Student: The target is an NAD(P)-binding domain-containing protein from Sordariomycetes: MSTVLVAGGTGSIGRAIVEALVEQGKFKVTVLGRKSNAELEERLGARVIATDYGTVDGLVSILEENKVDTVISALGGLAPPDAEKALIHAAEASSVTRRFIPSVFGVKYRPEYA

The starting antibody Fv, numbered sequentially along each chain, is: VH: QVQLQQSGPGLVKPSGTLSLTCAVSGASIGRGGLWSWVRQSPGRGLEWIGGINYDGDTYYSPSLKSRVTMSVDQPKNQFSLHLTSVTAADTAVYYCARVNNIRIYWGQGTLVTVSS VL: DIQLTQSPSSLSVSVGDRVTITCRASQAIGKDLAWYQQKPGKAPKLLLYAATTLASGVPSRFSGSGSGTDFTLTISSLQPEDFATYYCQHNDLPLFFGGGTKVEIK

In silico complex, binder last:
């Protein structure tokens, strides 16, 4: 199975993406969110890792430990400042991450990440 | 609450085909991840047989893949297992299961005996 | 393919004992390991997932540790209802199970 991480996956748009991925039964799914607990994870059917997006190295560790092939950003206005920028840098630095799909709501595609 | 209810014969003759069906209630099979079969025997322990998603993509255990087929019947909300050329070594408790990224949700299990 | 090797295969213990069960993966699996409890005649019940996360409704005397290849399930003070067989499980495809550890009354 392809391994996909959804940043902002507990938010409104991100949750819909997570549920669609889990529902298909084709992907190993990991979620980044503000908080995590077992009830939330069991409900989603996917791991939720709590993060404040504080360091690129911390994000790289998450991507590599979970063998994340693809990152989907669903970060919105409630995300910490520069959270998506830090995540892009982490995806670039990660030894296992090959794709970054930016938010459908305004993040430009960057060919150097393909 | 998602529930899994198995049906099928409890006795199969050697060289025959083991066939089991799992009826899903409390959720649509098209919205539940990977629908799987696991078996358990005294000599082999717990062994994943395979799984199928709602699109019909199958994932089979390498050791069993030559004898296994699985199918989904979305209108009936059921999925099925067929294991061919059975021997006494295939005697086990068979569980249907729902698998997601967190856990396995197990059915109650059905003993299937392969005997003359 | 990933193989999971549990140790020991069985334990004879008393109520109140600290119980430790190990699971070793044949290659690194990060934290993608679950622990199940099974009582005779019943389907396995989830105790922990992601190596250390306690499933909802599971008593806090159960804990897990490990990452990579070496994992441990600990029962801090065994209760009468904890006599059962315990399995580790790697929740990726193909699914793999450990051989089980039977915890029995001394």
């Amino acid at each position: 199975m392809s391994t996909v991480l959804v940043a902002g996956g507990t938010g409104s748009i991100g949750r819909a993406i997570v549920e669609a991925l889990v529902e298909q039964g084709k992907f190993k799914v990991t979620v980044l969110g503000r908080k995590s607990n077992a009830e939330l994870e069991e409900r989603l059917g996917a791991r939720v890792i709590a993060t404040d997006y504080g360091t690129v190295d911390g994000l790289v560790s998450i991507l590599e430990e979970n063998k994340v092939d693809t990152v989907i950003s669903a970060l919105g206005g409630l995300a910490p400042p520069d959270a998506e920028k830090a995540l892009i840098h982490a995806a670039e630095a990660s030894s296992v991450t090959r794709r970054f799909i930016p938010s459908v709501f305004g993040v430009k595609y960057r060919p150097e990440y393909a | 609450q998602v529930q899994l209810q198995q049906s099928g014969p409890g006795l199969v003759k050697p060289s025959g085909t083991l066939s089991l069906t799992c009826a899903v209630s409390g959720a649509s099979i098209g919205r539940g991840g990977l629908w799987s079969w696991v078996r358990q025997s005294p000599g082999r322990g717990l062994e994943w047989i395979g799984g199928i998603n709602y699109d019909g993509d199958t994932y089979y255990s390498p050791s069993l893949k030559s004898r296994v087929t699985m199918s989904v019947d979305q209108p009936k909300n059921q999925f099925s297992l067929h294991l061919t050329s059975v021997t006494a070594a295939d005697t086990a408790v068979y569980y249907c299961a729902r698998v997601n990224n967190i856990r396995i949700y197990w059915g109650q299990g059905t003993l299937v005996t392969v005997s003359s | 393919d990933i193989q999971l090797t549990q140790s020991p295969s069985s334990l004879s213990v008393s109520v109140g004992d600290r119980v430790t069960i190990t699971c070793r993966a044949s290659q690194a699996i990060g934290k993608d390991l679950a622990w199940y409890q099974q009582k005779p005649g019943k389907a396995p019940k989830l105790l922990l997932y992601a190596a250390t996360t306690l499933a909802s409704g599971v008593p806090s005397r159960f804990s897990g540790s490990g990452s990579g290849t070496d994992f441990t399930l600990t029962i801090s003070s065994l209760q009468p209802e904890d006599f059962a067989t315990y399995y580790c499980q790697h929740n990726d495809l193909p699914l793999f199970f450990g051989g089980g550890t039977k915890v029995e009354i001394k």

Tutor: Every structure and binding outcome here is computed rather than measured.

Student: Say we make L:A28Y and L:Y49V in the binder. L:Ala28 grazes target Lys67; framework L:Tyr49 packs against target Ala38 and Glu41, hydrogen-bonding to the latter. Gain, loss, or no real change?

Tutor: A large predicted loss. L:Tyr28 hydrogen-bonds to Lys67, but L:Val49 contacts only target Arg47, and L:Ser56 loses its bonds to target Glu42. Valine probably cannot replace tyrosine's reach and hydroxyl, though either substitution could contribute.

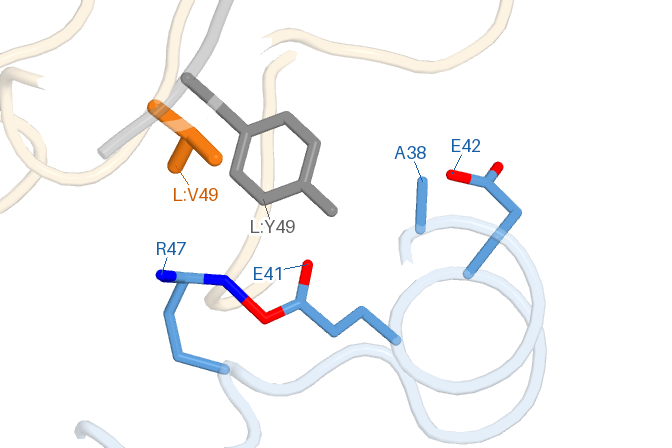
L:Y49V near target Ala38, Glu41 and Arg47, with the old side chain gray, the new orange and target residues blue. Only one of the repeated predictions is pictured each time, with dashes for its possible hydrogen bonds; some don't hold up in repeat predictions, and the text doesn't count them.

Student: Next, H:Y54F with H:N101Y. H:Tyr54 rests on Gln24; H:Asn101, in CDR-H3, contacts Lys28 and hydrogen-bonds to the Val29 and Gly45 backbones. Stronger or weaker?

Tutor: Much weaker, by prediction, with no reliable pose. A ring may not fit where the small amide meets the target's backbone.

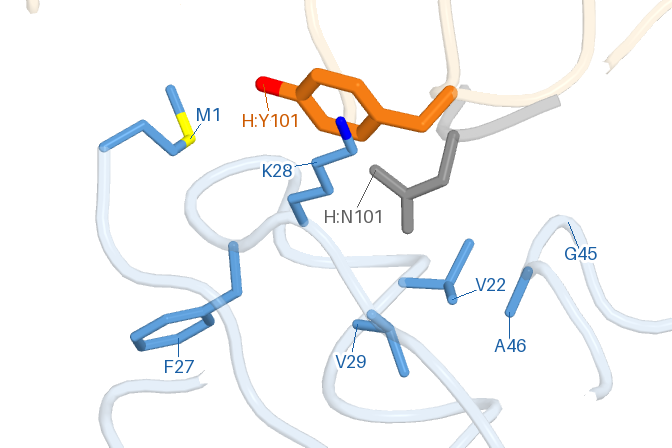
H:N101Y near target Lys28, Val29 and Gly45.

Student: What is the expected effect of H:I102Y with L:L93F? H:Ile102 lies against Glu41, Gly45 and Ala46, and L:Leu93 against Met1.

Tutor: Expected to diminish binding greatly. The complex cannot be modelled confidently, so this candidate alone cannot tell us which ring is responsible.

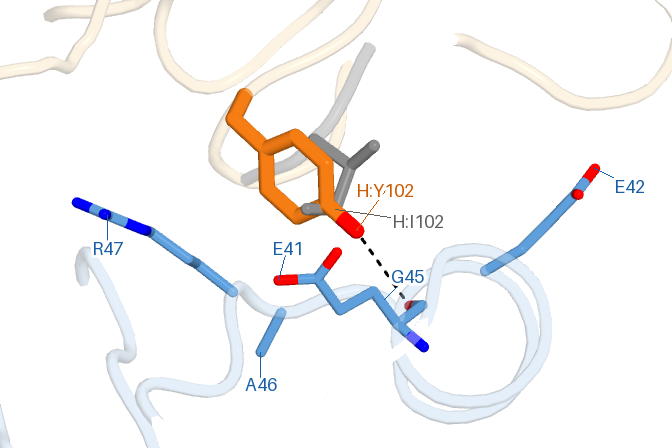
H:I102Y near target Glu41, Gly45 and Ala46.

Student: Say we introduce H:G33N and H:D55Q. H:Gly33 skims Val22, Glu23 and Gly25; H:Asp55 forms a salt bridge with Lys26. Gain, loss, or no change?

Tutor: A predicted loss. H:Asn33 adds no firm contact, and neutral H:Gln55 only brushes Lys26. The missing charge pair is a plausible cause.

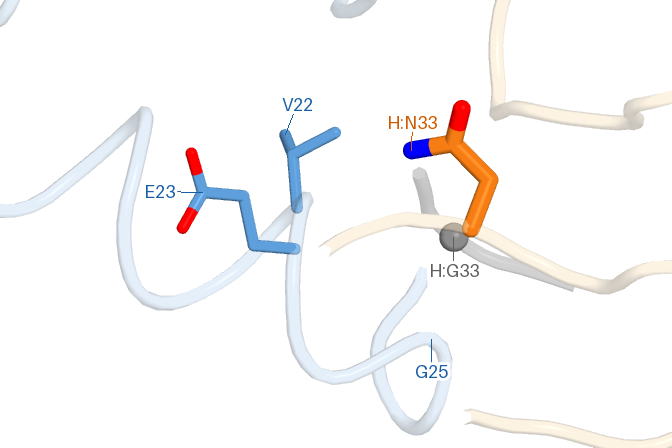
H:G33N near target Val22, Glu23 and Gly25.

Student: Stronger or weaker for H:R31S, H:N100T and H:N101Q? H:Arg31 pairs with Glu23, H:Asn100 rests on Gly45, and H:Asn101 bonds to the target's backbone.

Tutor: Predicted to be far weaker, without a trustworthy pose. Serine cannot form the salt bridge, and glutamine may overshoot asparagine's partners, but the effects are inseparable.

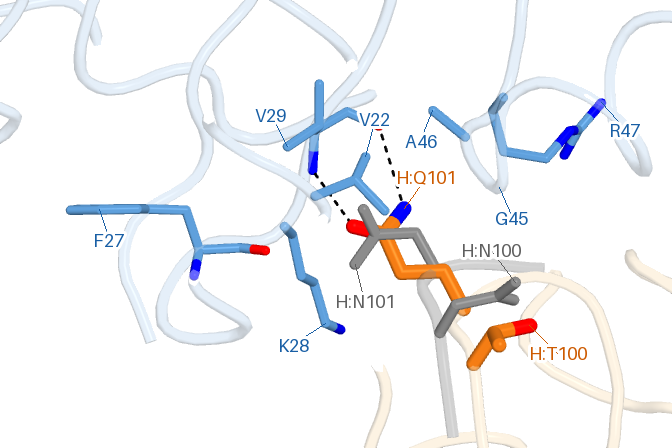
H:N101Q and H:N100T near target Val29 and Gly45.

Student: What should we expect from H:R31Y, H:D57Y and L:Y49D? The old residues engage Glu23, Lys26 and Glu41 respectively, the first two through salt bridges.

Tutor: Sharply diminished binding is expected, and no dependable pose emerges. Two charge pairs are removed, and aspartate beside Glu41 would probably be repelled.

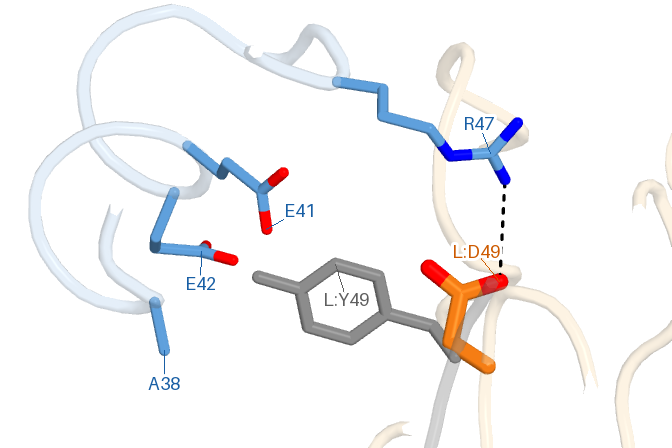
L:Y49D near target Ala38, Glu41 and Glu42.

Student: Say we make H:G32I alone, where the CDR-H1 glycine just grazes Glu23. Gain, loss, or no change?

Tutor: A computed loss. Isoleucine also just grazes Glu23, so contacts don't explain it. The loop may need glycine's flexibility.

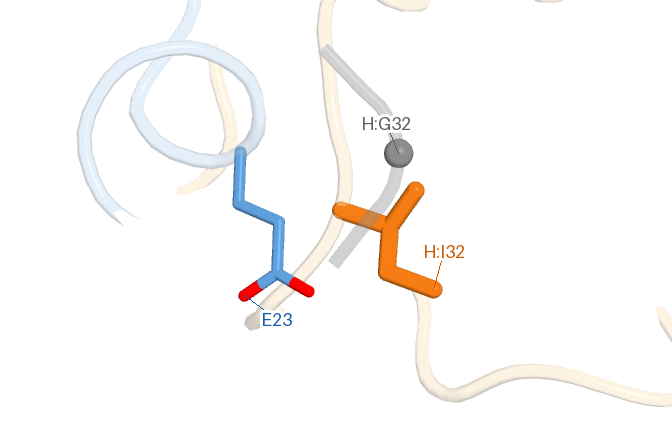
H:G32I near target Glu23.

Student: Now L:L93F alone, replacing the CDR-L3 leucine against Met1. Stronger or weaker?

Tutor: Stronger in the prediction, so this becomes the parent. L:Phe93 contacts both Met1 and Lys28, and H:Asn101 gains contact with Ala46. The ring probably covers more of those long side chains. This also points to H:I102Y as the problem in the earlier pair.

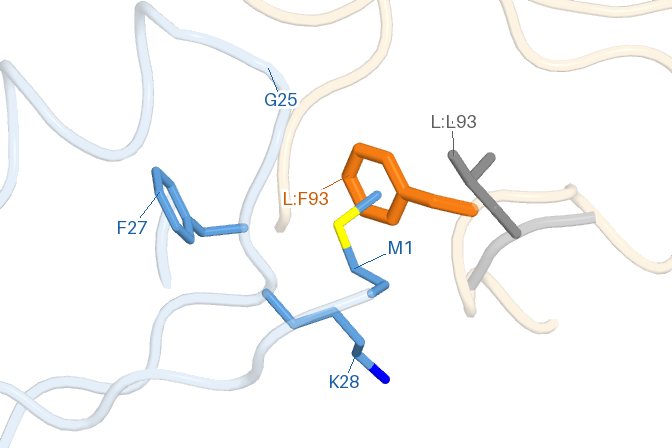
L:L93F near target Met1 and Lys28.

Student: What is the expected effect of H:D57N with L:G30K? H:Asp57 pairs with Lys26, while L:Gly30 lightly touches Glu65.

Tutor: Expected to reduce binding greatly. L:Lys30 bonds to Glu65's backbone, but H:Asn57 hardly reaches Lys26, and H:Asn101 loses contacts with Phe27, Val29 and Ala46. One peripheral bond seems poor compensation.

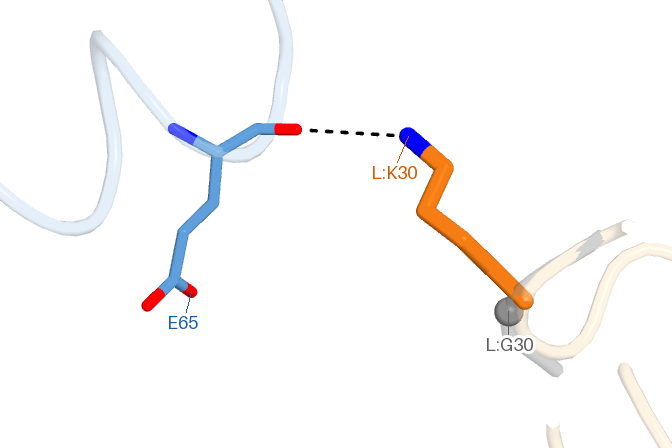
L:G30K near target Glu65, with the old binder laid onto the new pose.

Student: Say we put H:Y54K and H:D57E into CDR-H2, replacing the ring on Gln24 and an acid paired with Lys26. Gain, loss, or no change?

Tutor: A predicted gain, and both substitutions carry forward. H:Glu57 keeps the salt bridge, H:Lys54 only skims Glu23 and Gln24, and H:Asn53 picks up a bond to Gln24's backbone. Longer reach toward Lys26 or positive charge near Glu23 might help; neither is isolated.

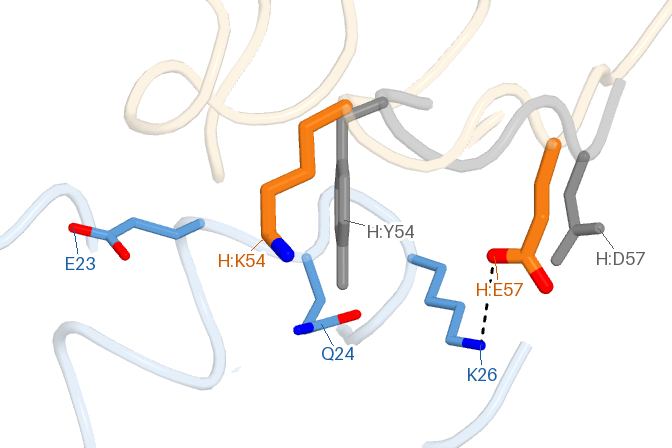
H:Y54K and H:D57E near target Glu23, Gln24 and Lys26.

Student: Stronger or weaker with H:R31K, H:G33M and L:A55R? H:Arg31 pairs with Glu23, H:Gly33 skims Val22, Glu23 and Gly25, and L:Ala55 grazes Glu42.

Tutor: Modelled as stronger, making this the parent. H:Lys31 preserves the salt bridge, H:Met33 packs against Val22, and L:Arg55 remains marginal. H:Asn53 bonds to Gly25's backbone and H:Tyr59 meets Met1, though some contacts disappear, including L:Ser56's bond to Glu42. Hydrophobic packing on Val22 may help, but the three share the credit.

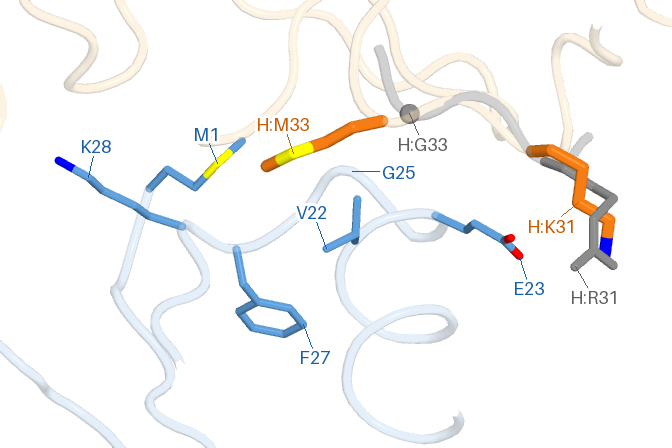
H:G33M and H:R31K near target Val22 and Glu23.

Student: What should H:M33Y with H:I102L do? The methionine sits on Val22; the isoleucine spans Glu41, Glu42 and Gly45 through Arg47.

Tutor: It is expected to weaken binding substantially. H:Tyr33 keeps Val22 and adds a backbone bond to Glu23, but H:Lys31's salt bridge and H:Asn53's hold on Gly25 vanish. H:Leu102 loses Glu42. The ring may displace its neighbours, or leucine's branching may fit less well.

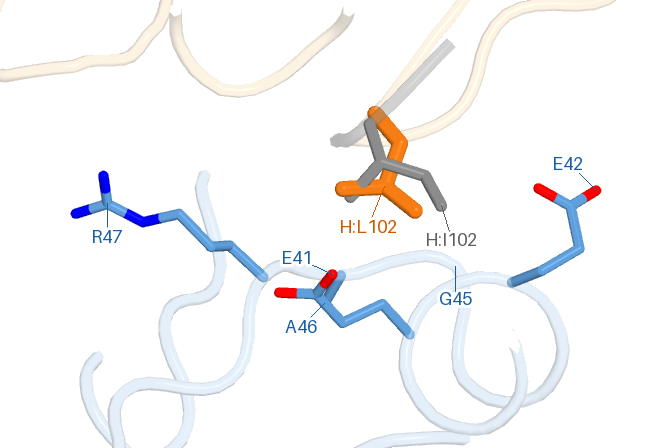
H:I102L near target Glu41, Glu42 and Arg47.

Student: Say we make H:N53L, H:E57Q and L:T53S, at residues that bond to Gly25, pair with Lys26 and rest on Ala38, respectively. Gain, loss, or no change?

Tutor: A large computed loss. H:Leu53 contacts Gly25 and Lys26 without the hydrogen bond, H:Gln57 loses the salt bridge, and L:Ser53 leaves Ala38. H:Asp55 pairs with Lys26 instead, apparently too little to compensate.

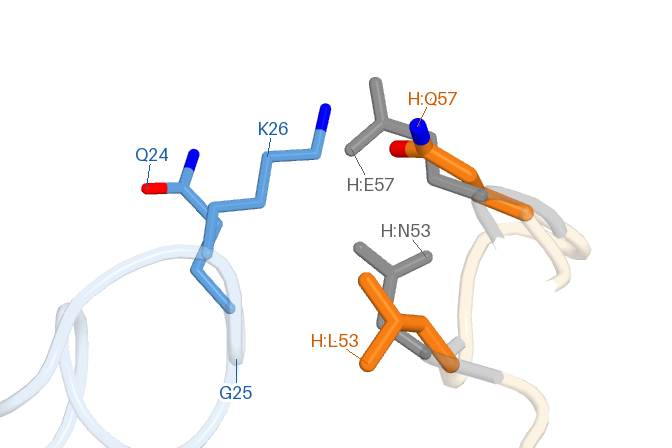
H:N53L and H:E57Q near target Gly25 and Lys26.

Student: Stronger or weaker for H:D55P, H:N100F and H:Y105R? In this parent, H:Asp55 only brushes Lys26, H:Asn100 lies on Gly45, and H:Tyr105 grazes Glu42.

Tutor: Far weaker by prediction, and the placement is uncertain. Proline might distort CDR-H2, or phenylalanine crowd Gly45.

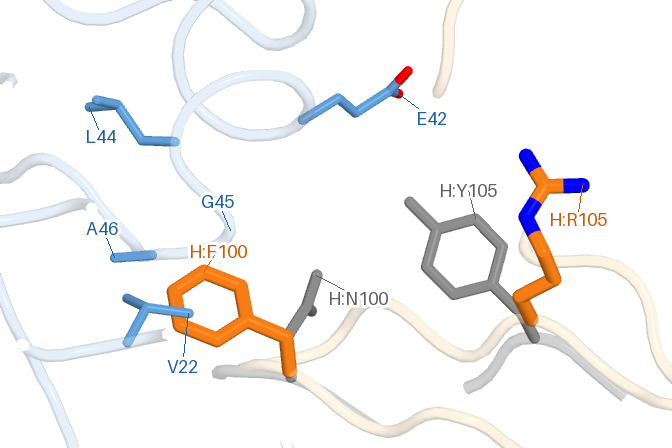
H:N100F and H:Y105R near target Glu42 and Gly45, with the variant laid onto the parent's pose.

Student: What is the expected effect of H:M33K with L:S56N? H:Met33 covers Val22, and L:Ser56 now scarcely meets Glu42.

Tutor: Expected to diminish binding greatly. H:Lys33 contacts Val22 and Gly25 and bonds to Phe27's backbone, but H:Asn53 loses Gly25 and H:Tyr59 loses Met1. L:Asn56 has no stable contact. A charge beside Val22 may unsettle the surrounding packing.

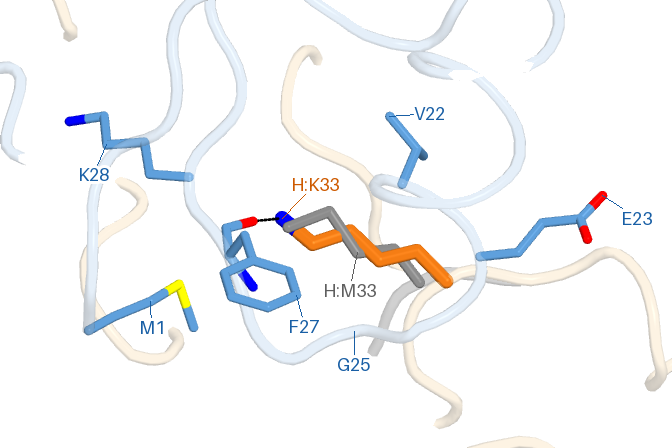
H:M33K near target Val22, Gly25 and Phe27.

Student: Say we combine H:G32A, H:L34I and L:F93W. H:Gly32 skims Val22 and Glu23, H:Leu34 skims Met1 and Gly25, and L:Phe93 lies against Met1 and Lys28. Gain, loss, or no change?

Tutor: A large predicted loss. L:Trp93 keeps both partners, H:Ile34 settles on Gly25, and H:Ala32 grazes Glu23. Despite gains elsewhere, the H:Lys31–Glu23 and L:Asp92–Lys28 salt bridges go, as does H:Asn53's bond to Gly25. Extra bulk may shift the loops.

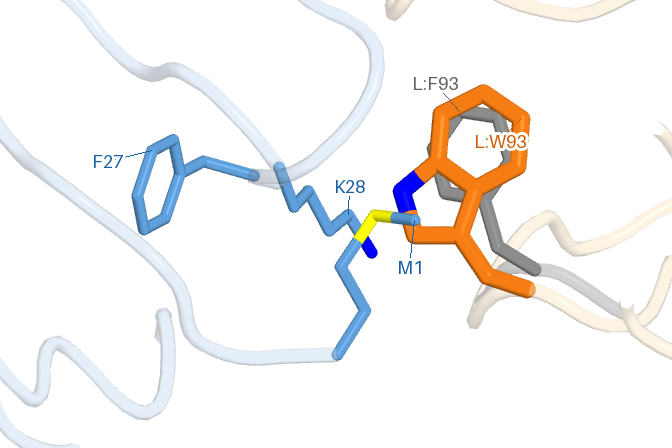
L:F93W near target Met1, Phe27 and Lys28.

Student: Which design is best overall?

Tutor: The one carrying H:R31K, H:G33M, H:Y54K, H:D57E, L:A55R and L:L93F. It is predicted to bind far better than the start, with a confidently modelled interface: VH: QVQLQQSGPGLVKPSGTLSLTCAVSGASIGKGMLWSWVRQSPGRGLEWIGGINKDGETYYSPSLKSRVTMSVDQPKNQFSLHLTSVTAADTAVYYCARVNNIRIYWGQGTLVTVSS VL: DIQLTQSPSSLSVSVGDRVTITCRASQAIGKDLAWYQQKPGKAPKLLLYAATTLRSGVPSRFSGSGSGTDFTLTISSLQPEDFATYYCQHNDFPLFFGGGTKVEIK

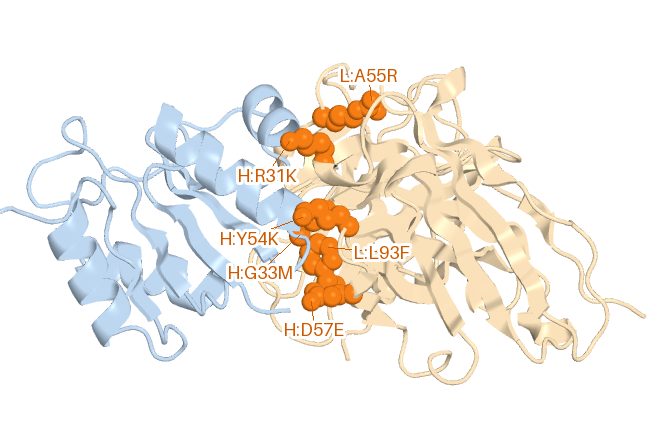
The whole final complex, with the target pale blue, the binder pale orange and side chains differing from the start as orange spheres.

Student: What does this target want from a binder?

Tutor: The predictions favor complementary charges: a base at H:31 for target Glu23, an acid at H:57 for Lys26, and L:Asp32 and L:Asp92 for Lys28. They favor small amides against the target's exposed backbone, with H:Asn53 at Gly25, H:Asn100 at Gly45, and H:Asn101 at Val29 and Gly45.

The preferred packing comes from L:Phe93 on Met1 and Lys28, H:Met33 on Val22, H:Ile102 beside Glu41 and Ala46, and L:Tyr49 on Ala38 and Glu41. Only the phenylalanine's benefit is shown in isolation.

The predictions argue against neutralizing the salt bridges, replacing H:Gly32, putting rings at H:100 to H:102, or trading central contacts for peripheral hydrogen bonds. Most of those warnings come from combined substitutions, so blame at any single position remains an inference.